The target was a TIR domain-containing protein from the NPAAA clade.

Target sequence: MASSSSSSGHHWIHDVFINFRGTDTRESFVSHLYAALRNAGVNTFFDDEKLEKGAELGSNLLQAIEGSHISIVVFSKSYTESSWCLKELVEIMECRKTHGQIVVPIFYHIDPSDIRHQKGAFGQALEALASKIHLGKGVKQSIISKWRTALTQASNLSGWDLTTSRFLIN

Starting minibinder sequence: NDDDDGGLSPEEDEEKVEQIARLYQRLFREAMEEGLTIEQLKERERELVRENFGDVSKLAKKLRIALQIFKEGMYVYYEPDQ

Here is the predicted structure of the unmutated complex.
Amino acid sequence: MASSSSSSGHHWIHDVFINFRGTDTRESFVSHLYAALRNAGVNTFFDDEKLEKGAELGSNLLQAIEGSHISIVVFSKSYTESSWCLKELVEIMECRKTHGQIVVPIFYHIDPSDIRHQKGAFGQALEALASKIHLGKGVKQSIISKWRTALTQASNLSGWDLTTSRFLIN
Amino acid sequence: NDDDDGGLSPEEDEEKVEQIARLYQRLFREAMEEGLTIEQLKERERELVRENFGDVSKLAKKLRIALQIFKEGMYVYYEPDQ
Repeated sequence: MASSSSSSGHHWIHDVFINFRGTDTRESFVSHLYAALRNAGVNTFFDDEKLEKGAELGSNLLQAIEGSHISIVVFSKSYTESSWCLKELVEIMECRKTHGQIVVPIFYHIDPSDIRHQKGAFGQALEALASKIHLGKGVKQSIISKWRTALTQASNLSGWDLTTSRFLIN
Repeated sequence: NDDDDGGLSPEEDEEKVEQIARLYQRLFREAMEEGLTIEQLKERERELVRENFGDVSKLAKKLRIALQIFKEGMYVYYEPDQ
């Protein structure tokens, strides 16, 4: 009668899922990281097609997120301008809670505290996305609350800050 | 209470990933300050990883993947302008 779901039956498909804002990172850091991980034998999901306009989360993408041992979240300057990135992040943080997925934030040329507190341009972009939601006020606030919670939770995890240690000048 | 595959609880996994993150952040900072070449960085990294984690092949799979993420991320980002 009563049955508890067991994590031992979870089906892993990928080693790594990368959540990222393509316009900020694809042609430099993320594509190079993807290639390096693949060359090292790490089965990595990297969805080039989500850069196409109008794409929504499909069941295949949700399965890739759920089936990954580790999710890399690349925070960058326009990250919160993408409802796609935010929808994926909410799912990633849920997978962390329900399946023990490891989440690795990378702070690509941004201050982690700006994401953690949704300050400045990040907060403004988030409000701009929110203003485009044409749903009932309660549903709209629930979506925004999930976005803010996921951003705060992910940015509080131990990650790698790529802004603190270099200025390469030639 | 650790009956999952991999042998670690989510909290233990996160603690170990944090240790890996701190190691690579420190290594990256020191390498930049000292002006290490890529070959010097590779040697320094091998030594530090062995000292802190021993034989990497004996780590749980999630930890091996996490280590690879920080390793590859460091080398991708450390490309000094040639």

All structures and binding outcomes described here were predicted by computer, and none was measured in an experiment.

The first trial made the swaps D13Y/G73R in the binder, and predicted affinity fell sharply. G73, in the binder's third helix, had only grazed target F29 and L33. The arginine lay against target F29, I106 and T164 and hydrogen-bonded to S165, while Y13, in the first helix, kept little of the aspartate's contact with target I102. The binder also shifted, breaking the salt bridge from its E14 to target R96. A long, charged side chain may not have fitted where glycine had sat, though neither swap was tested alone. The starting sequence remained the working design.

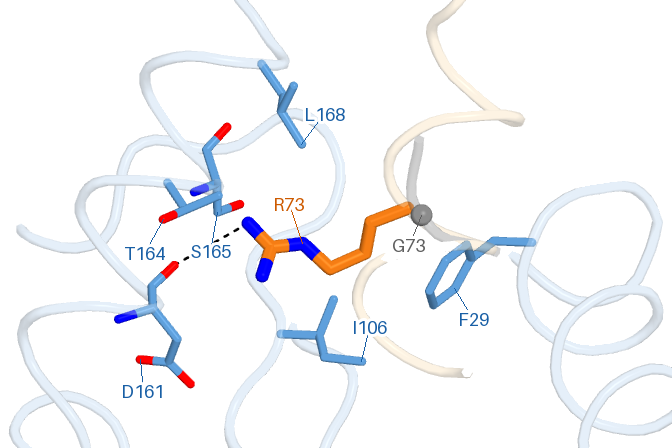
G73R is shown near target F29, I106, T164 and S165, with the old binder laid onto the new pose, the old side chain gray, the new one orange and target residues blue. Dashes in these pictures mark polar contacts in a single prediction; the discussion ignores those that don't recur across predictions.

The second trial, E72Q/P80L, raised predicted affinity greatly. Both positions lay in the third helix. Glutamine kept the glutamate's contacts with target A36 and L37, and a neutral amide plausibly suited these nonpolar neighbors better than a charge. P80 had made no lasting contact, whereas leucine reached target F29, as binder Y77 now did too. Leucine also fits a helix more readily than proline. Either swap could have supplied the gain, and both entered the working design.

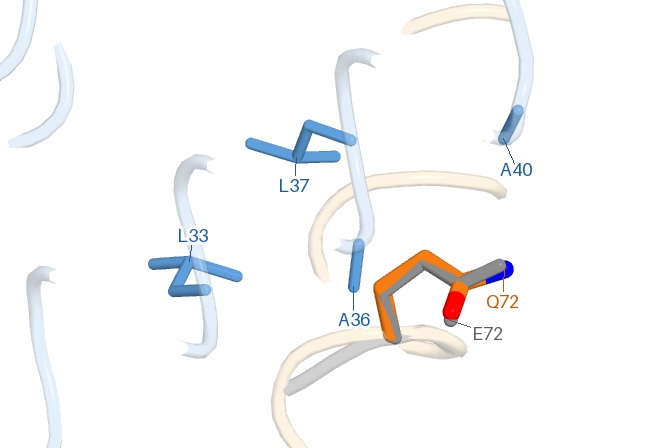
E72Q is shown with target L33, A36, L37 and A40.

With F28M/K61T in the third trial, predicted affinity held about level. In the first helix, methionine exchanged a faint contact with target S165 for packing against W160. In the third, threonine gave up the lysine's salt bridge to target D15 and rested on H69. Either the effects offset each other or both were small. Neither swap was kept.

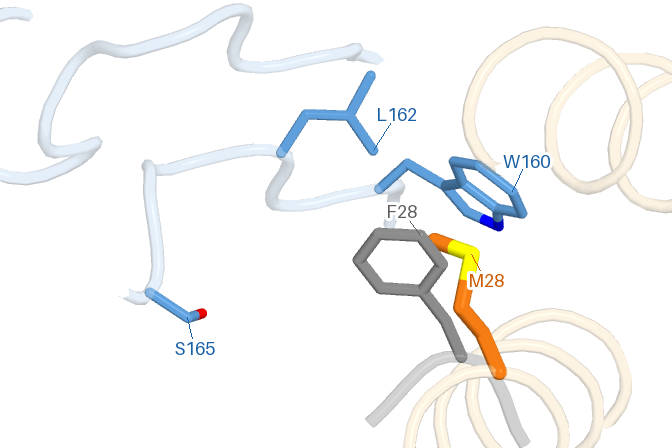
F28M appears beside target W160, L162 and S165.

The fourth trial, E14D/K61N, also left predicted affinity essentially unchanged. The shorter aspartate in the first helix still formed a salt bridge with target R96. Asparagine, however, lost the bridge to target D15, suggesting again that this charge pair contributed little. The working design stayed as it was.

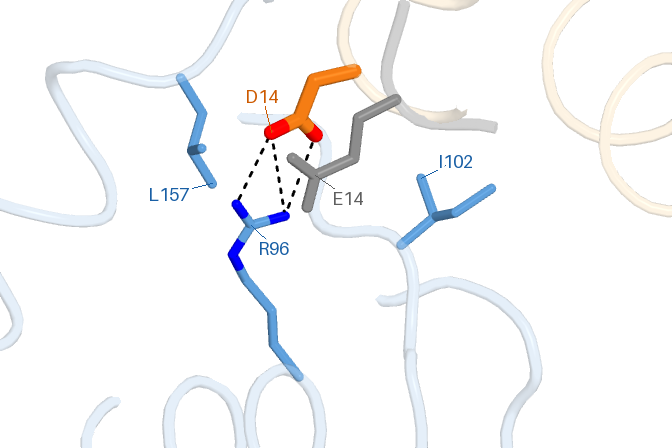
E14D is drawn with target R96, I102 and L157.

In the fifth trial, D2F/P10M made no appreciable difference to predicted affinity. Binder position 2, in a loop, lost its contact with target S6. Methionine, early in the first helix, kept the proline's contact with target G100 and added R96. That extra reach brought no net benefit, and the pair was set aside.

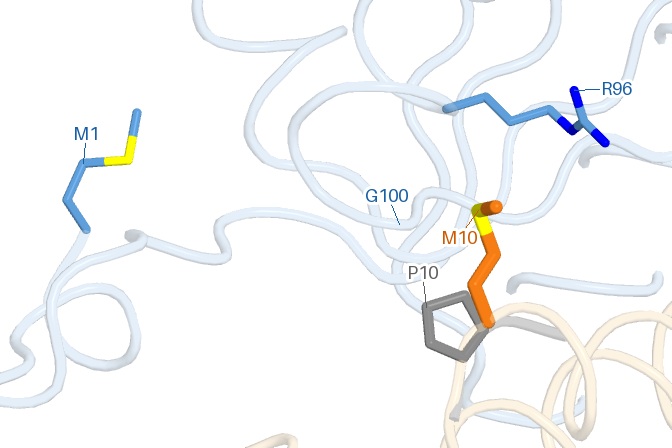
P10M is shown with target M1, R96 and G100.

The sixth trial introduced Q68F/Q72V into the third helix, and predicted affinity fell. Q68 had touched target V42, but the phenylalanine lay on L37 and A40 instead. Valine kept target A36 and traded L37 for L33, while binder Y77 lost target F29. More hydrophobic side chains thus failed to improve on glutamine even against a nonpolar surface, perhaps because their shapes fitted it less well. Both swaps were dropped.

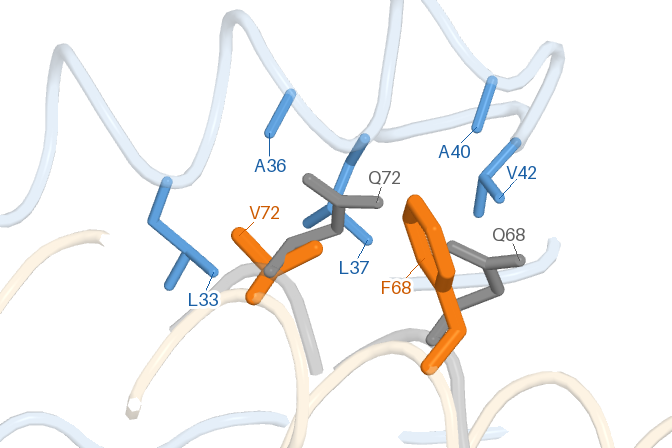
Q68F and Q72V appear with target L33, A36, L37, A40 and V42.

With A21S/R29K/D81I, the seventh trial, predicted affinity rose. A21, in the first helix, had only brushed target G159, whereas serine hydrogen-bonded to that residue's backbone. K29 lost the arginine's slight contact with target S165, and binder position 81 had no steady partner before or after. Elsewhere, binder L80 gained target S28. A small hydroxyl group meeting an accessible backbone offered a plausible explanation, but its share could not be separated from the others. All three swaps joined the working design.

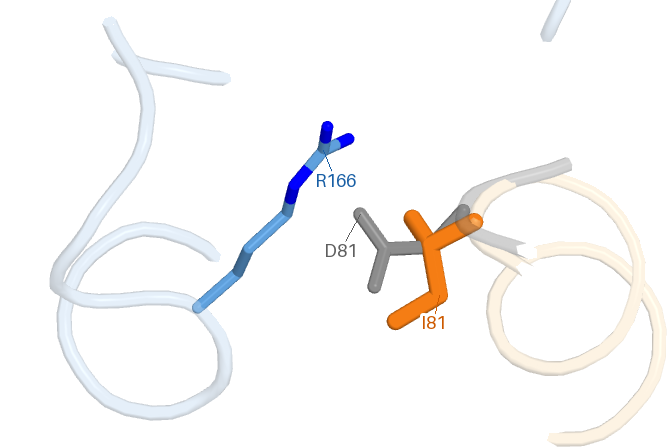
D81I is drawn with target R166.

The eighth trial, M74N/I81E, sent predicted affinity steeply down. Binder M74, in the third helix, had rested against target W160, while I81 had held no steady contact. The variant could not be placed reliably on the target, so its contacts were unknown. Replacing a flexible, nonpolar partner of tryptophan with a short polar amide may have been costly, although the glutamate could also have contributed. The working design was retained.

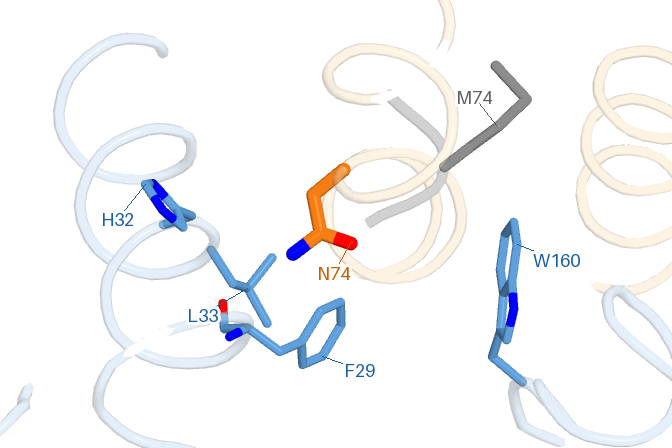
M74N is shown near target F29, H32, L33 and W160, with the variant laid onto the earlier design's pose.

Q72M/Y77V, in the ninth trial, produced a large fall in predicted affinity. Methionine touched the same target residues as glutamine, A36 and L37. Binder Y77, late in the third helix, had contacted target F29, H109 and L162 and hydrogen-bonded to H109. Valine kept F29 and L162 but lost H109 altogether, and binder L80 lost target S28. The contacts pointed toward the tyrosine's reach and hydrogen bond as the missing features, without clearing the methionine. Neither swap was carried forward.

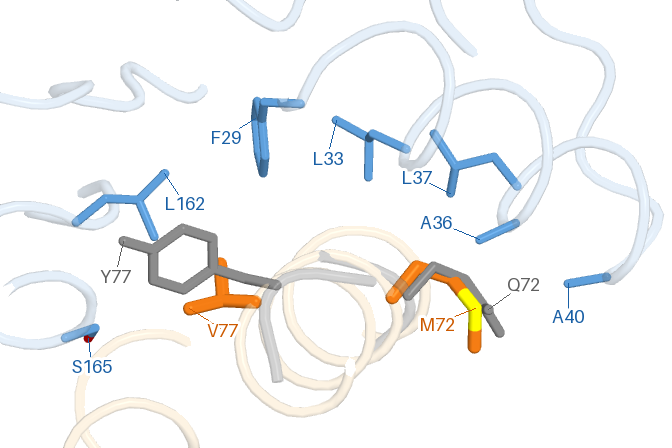
Y77V and Q72M appear with target F29, A36, L37 and L162.

The tenth trial tested F28Y/K62H, and predicted affinity scarcely moved. Tyrosine preserved the phenylalanine's packing against target W160 and S165. Histidine, in the third helix, kept target H69 and added I102 but lost the lysine's hydrogen bond to the backbone of target G100. That bond appeared replaceable, and the working design stood.

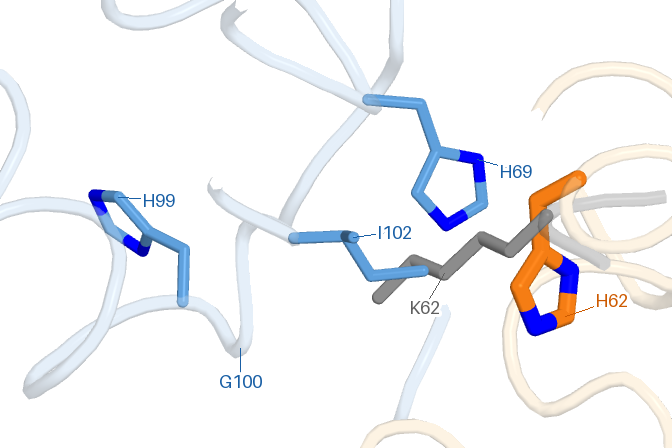
K62H is shown among target H69, H99, G100 and I102.

In the eleventh trial, E18N/Q72H lowered predicted affinity. Asparagine, in the first helix, maintained the contact with target S158. Histidine kept target A36 but touched A40 in place of L37. Binder D13 also lost target I102, and binder F70 lost target G159. The rigid ring may have disturbed how the binder sat, though removing the charge at position 18 could have mattered too. The pair was discarded.

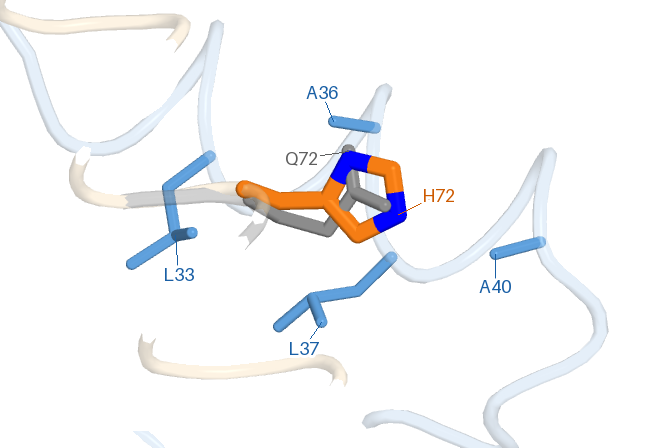
Q72H is drawn beside target L33, A36, L37 and A40.

The twelfth trial combined K61N/Q68F, and predicted affinity fell. Asparagine lost the salt bridge to target D15, and phenylalanine again left target V42 for L37 and A40. Binder Q72 lost its own contact with target L37, as though displaced by the ring, and binder I65 and I69 lost target H69 and V16, respectively. Since K61N had been tolerated in the fourth trial, Q68F was the likelier cause. The working design did not change.

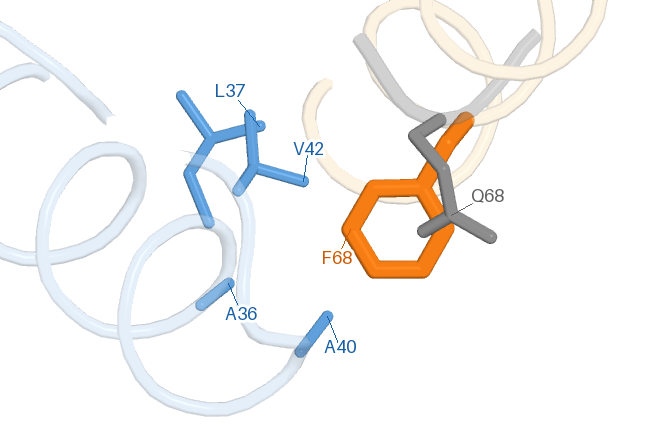
Q68F appears with target A36, L37, A40 and V42.

With Q68I/F70I/V76L in the thirteenth trial, predicted affinity fell a long way. All three swaps lay in the third helix. F70 had packed against target V104, G159 and W160, which the smaller isoleucine hardly reached. I68 touched target A40 instead of V42, and L76 added target L33 to the valine's contacts with F29 and H32. Losing the broad aromatic surface may have outweighed any new packing, but the three effects were not separated. None of the swaps was adopted.

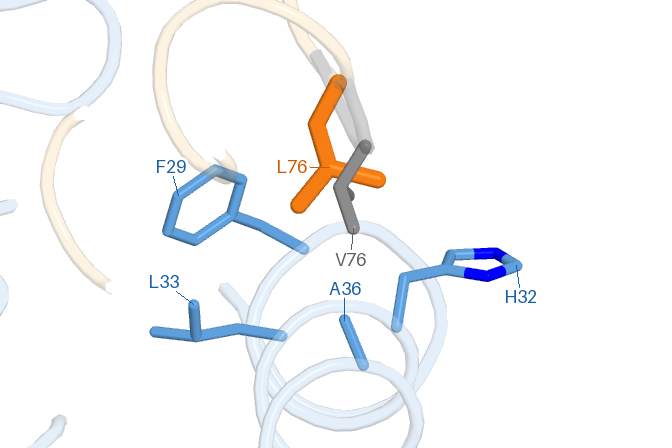
V76L is shown with target F29, H32, L33 and A36.

The fourteenth trial, D13Y/I69W, brought a steep fall in predicted affinity. Binder D13 had touched target I102, and binder I69, in the third helix, had nestled among target V16, I70 and I72. No dependable bound arrangement emerged for the variant. Tryptophan may have been too bulky for that aliphatic cluster, but D13Y had now figured in two large falls and remained suspect as well. Both were rejected.

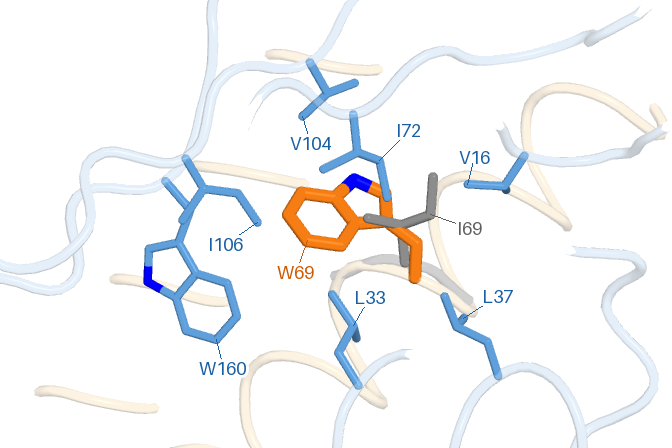
I69W is drawn among target V16, L33, L37, I72, V104 and W160.

In the fifteenth trial, G7D/K61S/K62R left predicted affinity about where it had been. Binder position 7, in a loop, made no persistent contact as either residue. Serine gave up the salt bridge to target D15. Arginine preserved the lysine's contact with target H69 and its hydrogen bond to the G100 backbone, and also reached I102. These swaps were not kept.

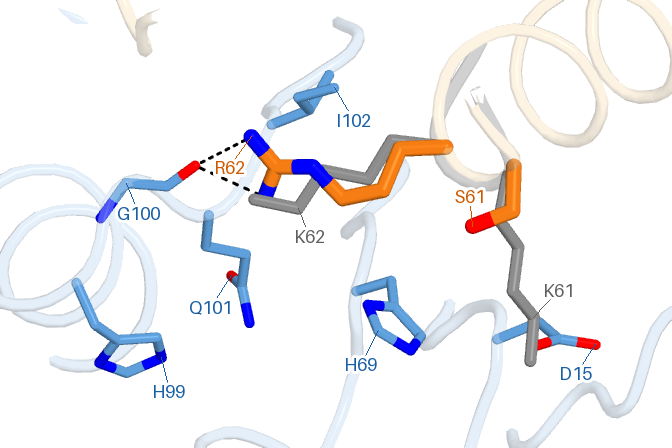
K62R and K61S appear with target D15, H69, G100 and I102.

The best design overall was therefore the working design from the seventh trial. It carried A21S/R29K/E72Q/P80L/D81I, its predicted affinity stood far above that of the start, and its interface was modelled with confidence.

Final sequence: NDDDDGGLSPEEDEEKVEQISRLYQRLFKEAMEEGLTIEQLKERERELVRENFGDVSKLAKKLRIALQIFKQGMYVYYELIQ

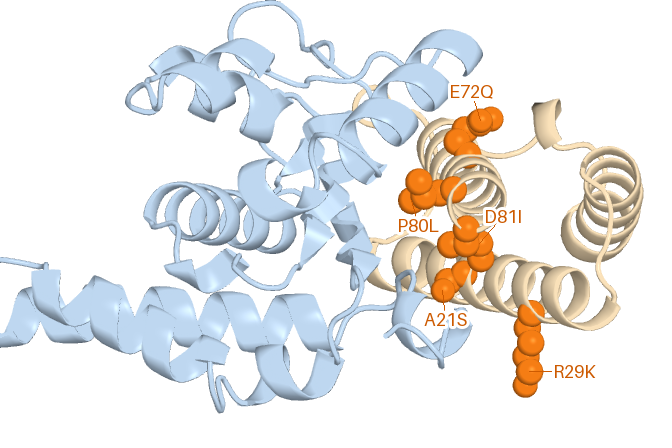
The whole final complex is shown with the target pale blue, the binder pale orange and the side chains that differ from the start as orange spheres.

Against this target, the predictions favored a binder whose third helix presented a closely fitted nonpolar face. Binder I65 and I69 met the target's V16, I70 and I72 patch, binder F70 and M74 met target W160, and binder V76 and Y77 met target F29, with the tyrosine also hydrogen-bonding to target H109. The favored combinations placed glutamine at binder positions 68 and 72, leucine at 80, and serine at 21 facing the backbone of target G159. Binder positions 28, 61 and 62 tolerated several side chains, and either acidic residue at 14 paired with target R96.

The predictions disfavored variants with large residues in place of binder G73, I69 or D13, smaller ones in place of F70, M74 or Y77, or the ring-bearing and hydrophobic replacements tried for Q68 and Q72. Because every swap came with at least one other, these preferences were inferences from combinations. Together they favored side chains matched to the space available over added bulk or hydrophobicity alone.